The target was phosphoheptose isomerase.

Target sequence: MQIVIDLDGTICREMRQFSRPLAEPIPGAVETVNELYDRGDTIIIYSARTWAEYEVTVDWLRRHGVKYHQLMLGKPVGDLWIDDRSVNPRDMGWDGIRKQLIDTKQ

Starting binder sequence: GLRVKTLNEAIIKIARALEAESADPASGMSEDQAADLLRVYVKAFIQAQRDGIAVEKVSRAELRRRIRALPGDKYERFFDRLYAALSQ

Backbone model:
Amino acid sequence: MQIVIDLDGTICREMRQFSRPLAEPIPGAVETVNELYDRGDTIIIYSARTWAEYEVTVDWLRRHGVKYHQLMLGKPVGDLWIDDRSVNPRDMGWDGIRKQLIDTKQ
Amino acid sequence: GLRVKTLNEAIIKIARALEAESADPASGMSEDQAADLLRVYVKAFIQAQRDGIAVEKVSRAELRRRIRALPGDKYERFFDRLYAALSQ
């Protein structure tokens, strides 16, 4: 499956821009993303960070061992996303995402 | 000299120094300036690496020159303090 995943506020804590290198991963996020990757899903990280932040972003992903196929920056900054193919980690949590996508028999 | 072995260590030290400066009202550093400084310093180190200079071997003068060569405001009044943090 091809899975598109946000970065700030989703995989790592939302930080002020100058503090982003210091962001902590959200519990369960890296492990779940890597399990999806390891089972053969295509992982695309899609972030509102600008291309000026490419190196800081790649460094953070490497330091925390995040497995991904593509990093896409420059996603529009939006207050709300309406999409028929989405889950919200704030509502479900990474434990809930794991149960839905990994622990499900189907 | 710099007390960083890798780009990762430099990025983390810069970010921590910027947090400290931005939290101190006496520093005169705004959050927007701190964000700009992170990008400028990281870009300067990356450009030095692309030119074959290891992060730990970037001299004070080389870093200053590369920062000055980048577009936009560099807020040079913060250079001595930020360089000191990288040299700790």

All structures and binding effects described here were computed, and would need experiments to confirm them.

## Variant 1: A15W/L38Y

The A15W/L38Y variant was predicted to bind far less tightly than the starting design, which remained the parent sequence (the best design so far). Binder A15, on helix 1, had rested against target P21 and L22, and binder L38, on helix 2, against target F18 and P21. The variant could not be placed reliably on the target, perhaps because the large aromatic rings crowded the space around P21.

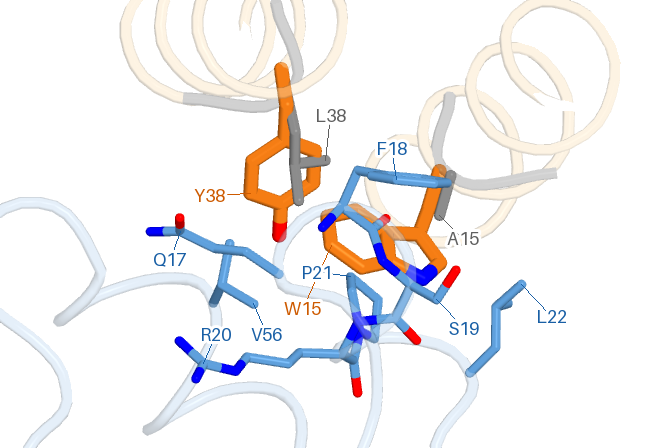
A15W/L38Y laid onto the parent's pose, with old side chains in gray, new ones in orange, and target residues including F18, P21 and L22 in blue. Throughout, dashed lines are the polar contacts of just the one model drawn; the text follows the consensus of the predictions, so the two can differ.

## Variant 2: I12K/V42I

For the I12K/V42I variant, predicted binding deteriorated sharply, and neither mutation was kept. Binder I12 had touched target L22, and binder V42 had touched target V56. No dependable bound structure emerged. A charge beside the leucine or an extra carbon against the valine could each have disturbed hydrophobic packing.

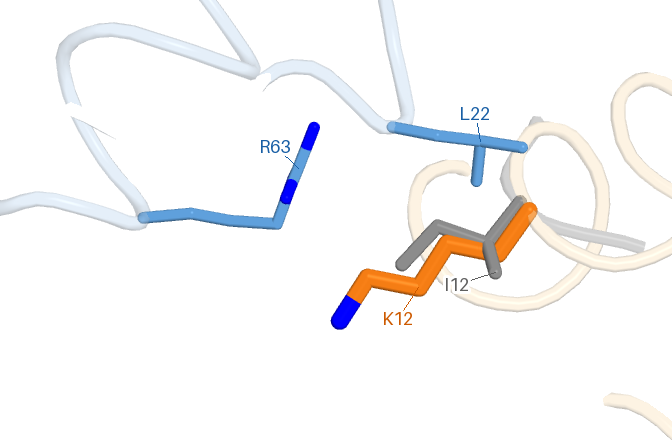
I12K overlaid on the parent's pose, beside target L22 and R63.

## Variant 3: E31D

With E31D, computed affinity improved over the parent sequence, and the mutation was carried forward. Binder E31, on helix 2, had lain against target R16 and F18 and formed a salt bridge with that arginine. Aspartate preserved the salt bridge and the F18 contact. No new interaction explained the gain, although a shorter acid may give up less flexibility when it pairs with a positive charge.

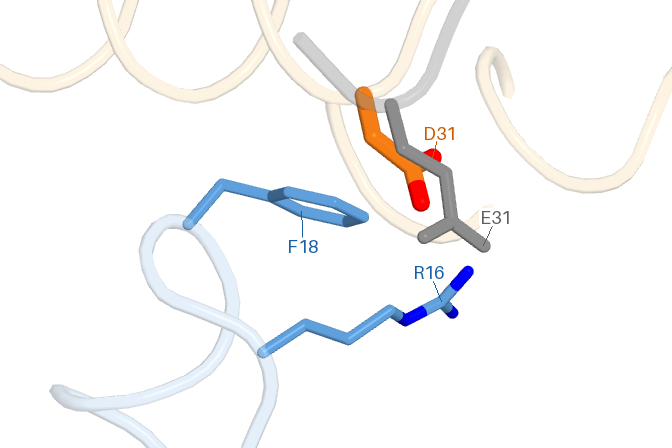
E31D with target R16 and F18.

## Variant 4: I12L/D31L

I12L/D31L was expected to weaken binding greatly, and was set aside. In the parent sequence, binder I12 contacted target P21, L22 and R63, while binder D31 paired with target R16 and touched F18. The variant's position on the target was uncertain. Leucine cannot form a salt bridge, a plausible cost at position 31, but altered branching at position 12 may also have mattered.

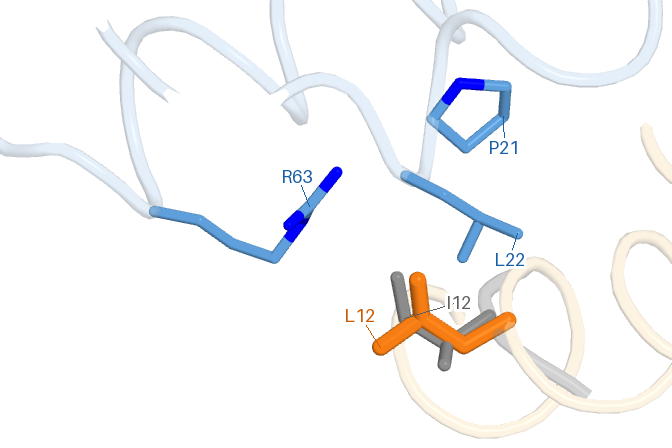
I12L superimposed on the parent's pose, near target P21, L22 and R63.

## Variant 5: A15M

The A15M variant was modelled as binding much less tightly than the parent sequence, so alanine stayed. Its methyl group had fitted against target P21 and L22, whereas methionine yielded no trustworthy complex. Because this mutation came alone, the loss could be assigned to binder position 15. Both side chains are nonpolar, which pointed to size as the likely problem.

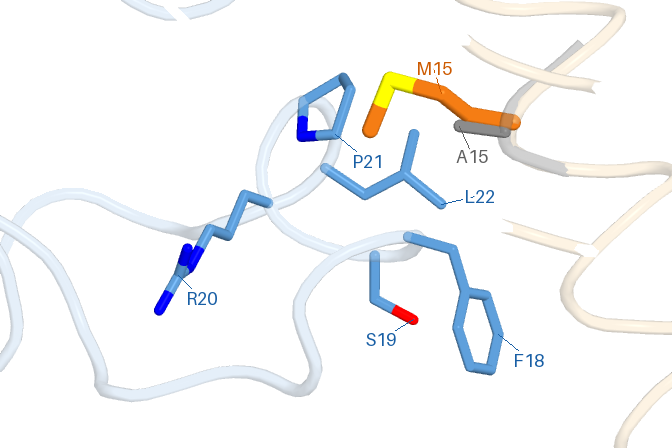
A15M laid onto the parent's pose, with target residues F18 through L22.

## Variant 6: A34T/L38F

For A34T/L38F, computed binding fell steeply, and the parent sequence stood. Binder A34 and L38, a turn apart on helix 2, had both met target F18, with L38 also reaching P21. The new contacts could not be established with confidence. Both mutations added bulk and may have left too little room for the target's phenyl ring.

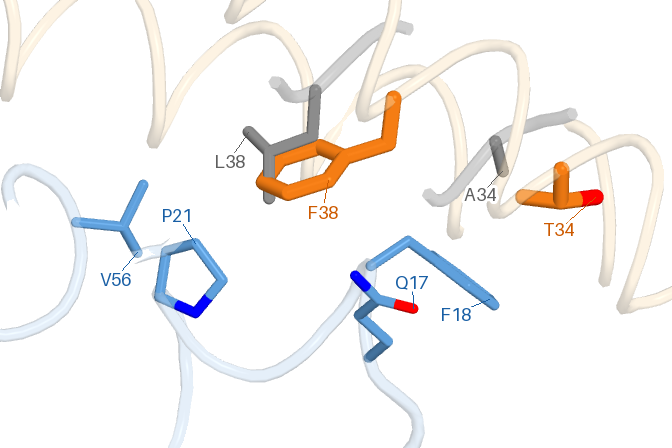
A34T/L38F with target Q17, F18, P21 and V56.

## Variant 7: N8S/I46V

With N8S/I46V, predicted affinity rose far above that of the parent sequence, and both mutations were adopted. Binder N8, on helix 1, had leaned on target D59 and R63, while serine made hydrogen bonds to D59 and R62. On helix 2, V46 touched target E55 as isoleucine had. Elsewhere, binder I11 gained contact with target V56, and binder I12 lost target P21 and L22. A small hydroxyl side chain plausibly suited the charged patch around D59, but its contribution was not separated from that of I46V.

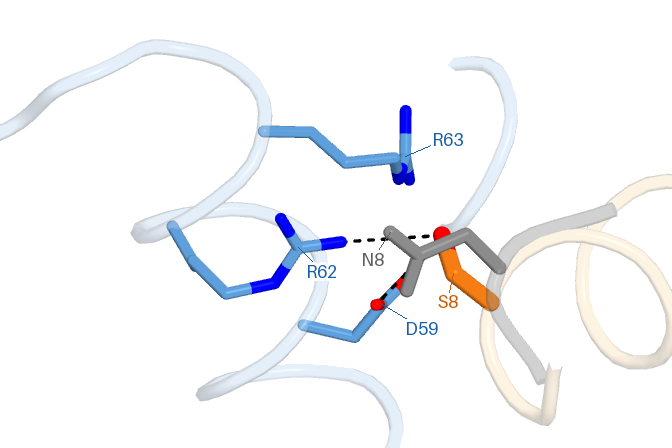
N8S with target D59, R62 and R63.

## Variant 8: R16E/L38V

R16E/L38V was expected to weaken binding, and was not retained. Binder position 16, on helix 1, still touched target L22 after its charge was reversed. Binder V38 kept target F18 but no longer reached P21. The loss of this hydrophobic contact offered a reasonable explanation, though an electrostatic penalty from R16E remained possible.

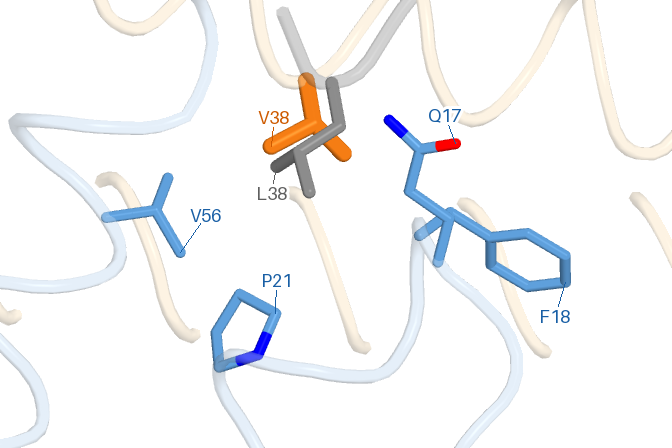
L38V with target Q17, F18, P21 and V56.

## Variant 9: E19R/L38A

The E19R/L38A variant was predicted to bind less tightly than the parent sequence, which stayed in place. Binder E19, on helix 1, had lain across target F18, S19 and L22 and hydrogen-bonded to S19. Arginine retained only L22. Binder A38, like valine before it, touched target F18 but missed P21. Either loss could have outweighed the packing gained between binder D31 and target R16.

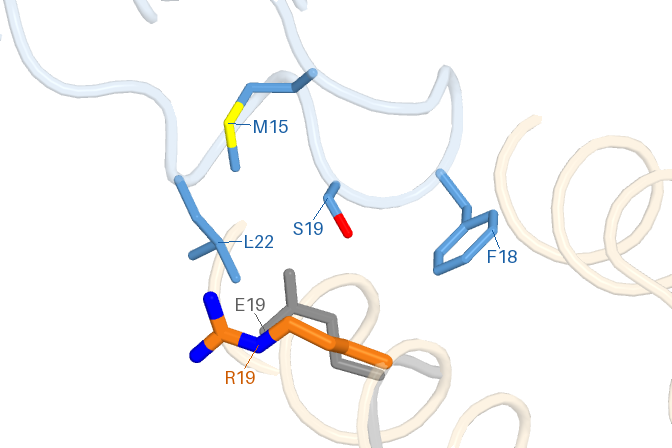
E19R with target M15, F18, S19 and L22.

## Variant 10: I11R/A15E

For I11R/A15E, modelled binding deteriorated severely, and the pair was dropped. Binder I11, on helix 1, had contacted target P21, V56 and D59, and binder A15 had sat against P21 and L22. No reliable binding arrangement was found. Both mutations brought long, charged side chains to a largely nonpolar surface, where crowding and the removal of surrounding water were probably costly.

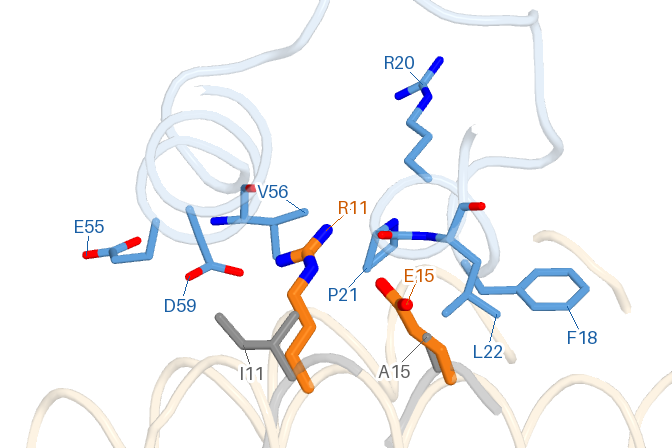
I11R/A15E overlaid on the parent's pose, with target residues including P21, L22, V56 and D59.

## Variant 11: S8Y/A34F

With S8Y/A34F, computed affinity was greatly diminished, and the parent sequence was kept. Binder S8 had hydrogen-bonded to target D59 and R62, and binder A34 had bordered target F18. The variant's complex was too uncertain to interpret, but one or both sites probably lacked space for an aromatic ring.

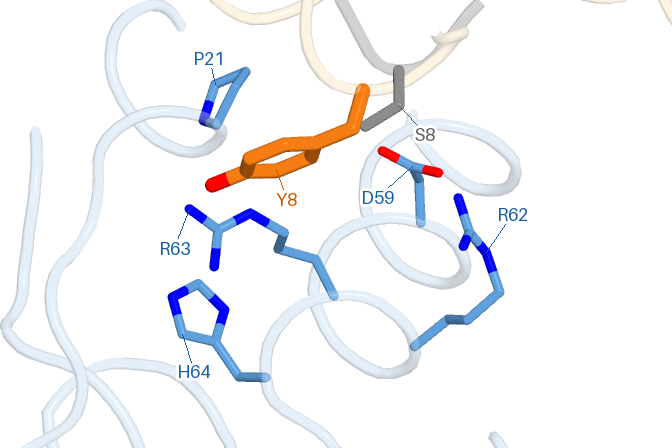
S8Y with target residues including D59, R62 and R63.

## Variant 12: R39I/V46A

R39I/V46A was expected to improve binding, and became the new parent sequence. On helix 2, binder R39 had touched target A52, and isoleucine extended that contact to E53. Binder A46 still met target E55. Nearby, binder L38 gained target V56, and binder K43 settled against target A52 with a hydrogen bond to its backbone. The smaller side chains may have let helix 2 sit more snugly, although neither mutation was tested alone.

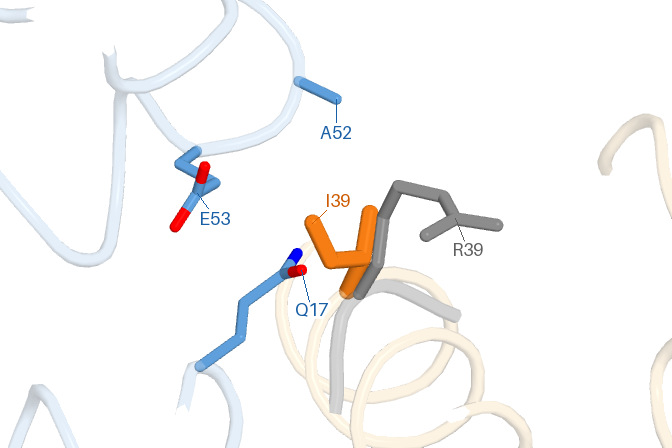
R39I with target Q17, A52 and E53.

## Variant 13: I11A

The I11A variant was predicted to bind about as tightly as the parent sequence, and isoleucine was retained. Alanine kept target P21 but gave up V56 and D59, and the salt bridge from binder D31 to target R16 also disappeared. Meanwhile, binder L7 reached target D59, binder S8 hydrogen-bonded to target R63, and binder I12 regained target L22. These neighbours on helix 1 may have compensated for the losses.

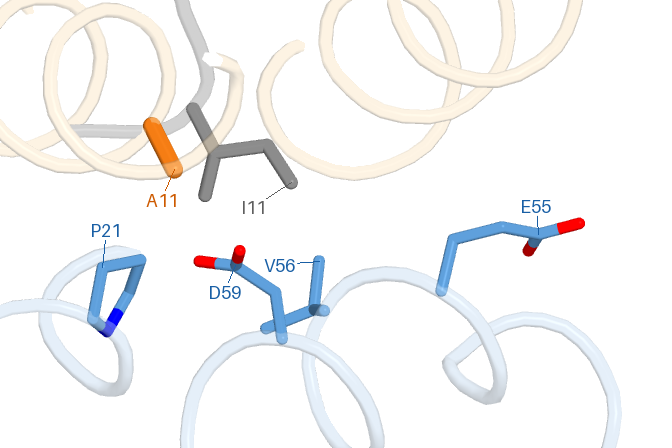
I11A with target P21, E55, V56 and D59.

## Variant 14: A15V/E19A

For A15V/E19A, predicted binding became much poorer, and neither mutation went forward. Binder V15 still met target P21 and L22, but binder A19 only grazed F18, losing L22 and the hydrogen bond to S19. Along the same helix, binder R16 lost target L22, binder S22 lost target F18, and binder I12 exchanged target R63 for L22. Valine may have displaced the helix while alanine removed a polar anchor.

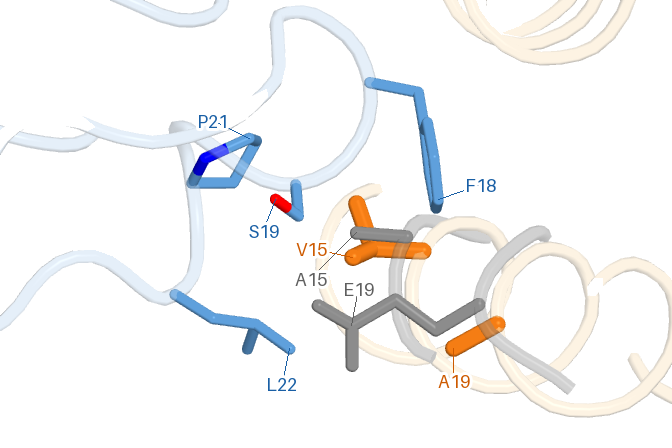
A15V/E19A with target F18, S19, P21 and L22.

## Variant 15: S8V/L38Y

With S8V/L38Y, modelled affinity dropped far below that of the parent sequence, and the variant was discarded. Binder V8 touched target V56 and D59 but lacked serine's hydrogen bond to D59. Binder Y38 kept target F18 and P21, lost V56, and added Q17 and a hydrogen-bonded contact with E53. Binder L7 gained target E55, binder I39 traded target A52 for Q17, and binder I11 and I12 lost target D59 and R63, respectively. The new contacts apparently did not repay the missing serine bond or the rearranged packing.

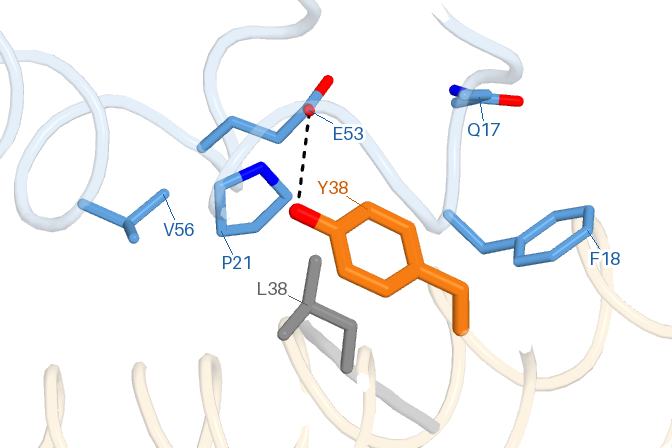
L38Y with target Q17, F18, P21, E53 and V56.

## Variant 16: A15L/A35L

A15L/A35L was expected to weaken binding drastically, so both alanines stayed. Binder L15 reached target F18 and S19 as well as P21 and L22, and binder L35, on helix 2, added F18 to its contact with Q17. However, binder E19 lost its packing and hydrogen bond with target S19, and binder I12 parted from target R63. As with A15M, bulk at position 15 was a likely cause: a larger side chain can touch more of the target while holding its neighbours away.

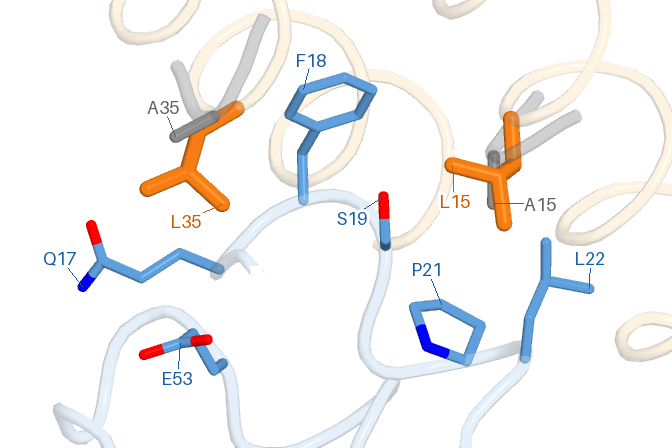
A15L/A35L with target residues including Q17, F18, S19, P21 and L22.

## Variant 17: E19Y/V42Y

The E19Y/V42Y variant was computed to bind far less tightly than the parent sequence, and was not adopted. Binder Y19 kept only target F18, giving up L22 and the S19 hydrogen bond. Binder Y42 touched target E55 in addition to V56, but binder L38 lost V56, binder I11 lost target D59, and binder K43 lost its hydrogen bond to target A52. Crowding at position 42 may have compounded the loss of the glutamate.

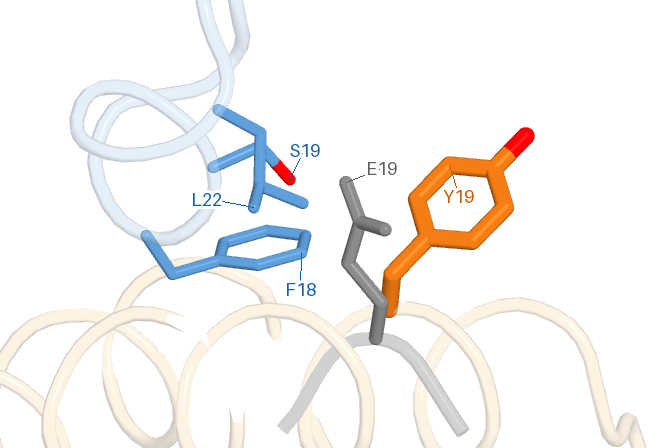
E19Y with target F18, S19 and L22.

## Variant 18: K43I/A46G

For K43I/A46G, predicted binding deteriorated, leaving the parent sequence unchanged. Binder K43 had rested on target A52, hydrogen-bonded to its backbone and formed a salt bridge with E55, which binder A46 also touched. Neither replacement maintained a stable contact with the target. Isoleucine lacks the charged amino group behind those polar interactions, and glycine may also have loosened helix 2.

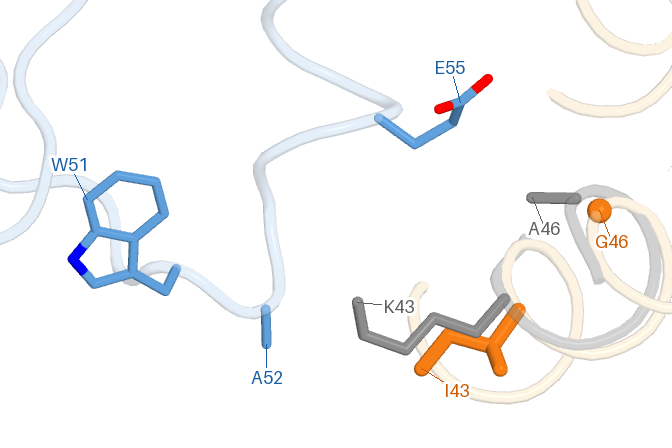
K43I/A46G with target W51, A52 and E55.

## The best design and what the target favors

The best design was variant 12, which carried N8S/E31D/R39I/I46A relative to the start and was predicted to bind far more tightly than it, with a confidently modelled interface.

Final binder sequence: GLRVKTLSEAIIKIARALEAESADPASGMSDDQAADLLIVYVKAFAQAQRDGIAVEKVSRAELRRRIRALPGDKYERFFDRLYAALSQ

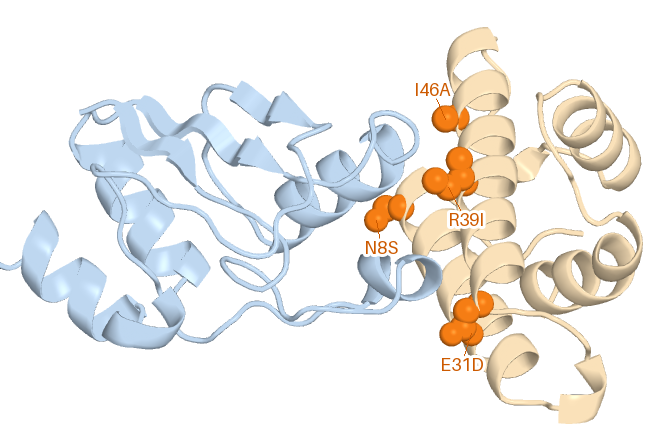
The whole final complex, with the target in pale blue, the binder in pale orange, and side chains that differ from the start as orange spheres.

The predictions favored a close fit around target F18, P21, L22 and V56, supplied by binder I11, A15, L18, A34, L38 and V42. The clearest preference was for alanine at position 15, where every larger residue appeared in a much poorer variant, although only methionine was tested alone. Leucine seemed the best size at 38, since shorter residues missed target P21 and aromatic ones accompanied large predicted losses, always alongside another mutation. Position 11 was more forgiving and tolerated alanine.

Around this core, the predictions favored matched polar groups: binder S8 with target D59, binder E19 with target S19, binder D31 with target R16, and binder K43 and R50 with target E55. Of these, only the advantage of aspartate over glutamate at 31 was isolated. Isoleucine at 39 and alanine at 46 were favored together, against target A52, E53 and E55.

On the less certain evidence of paired mutations, the predictions argued against aromatic bulk at binder positions 8, 34, 38 and 42, against charges at 11, 12 and 15, and against giving up the polar interactions at 8, 19, 31 and 43. Compact side chains that preserved their neighbours' contacts generally fared better than large ones that touched more of the target.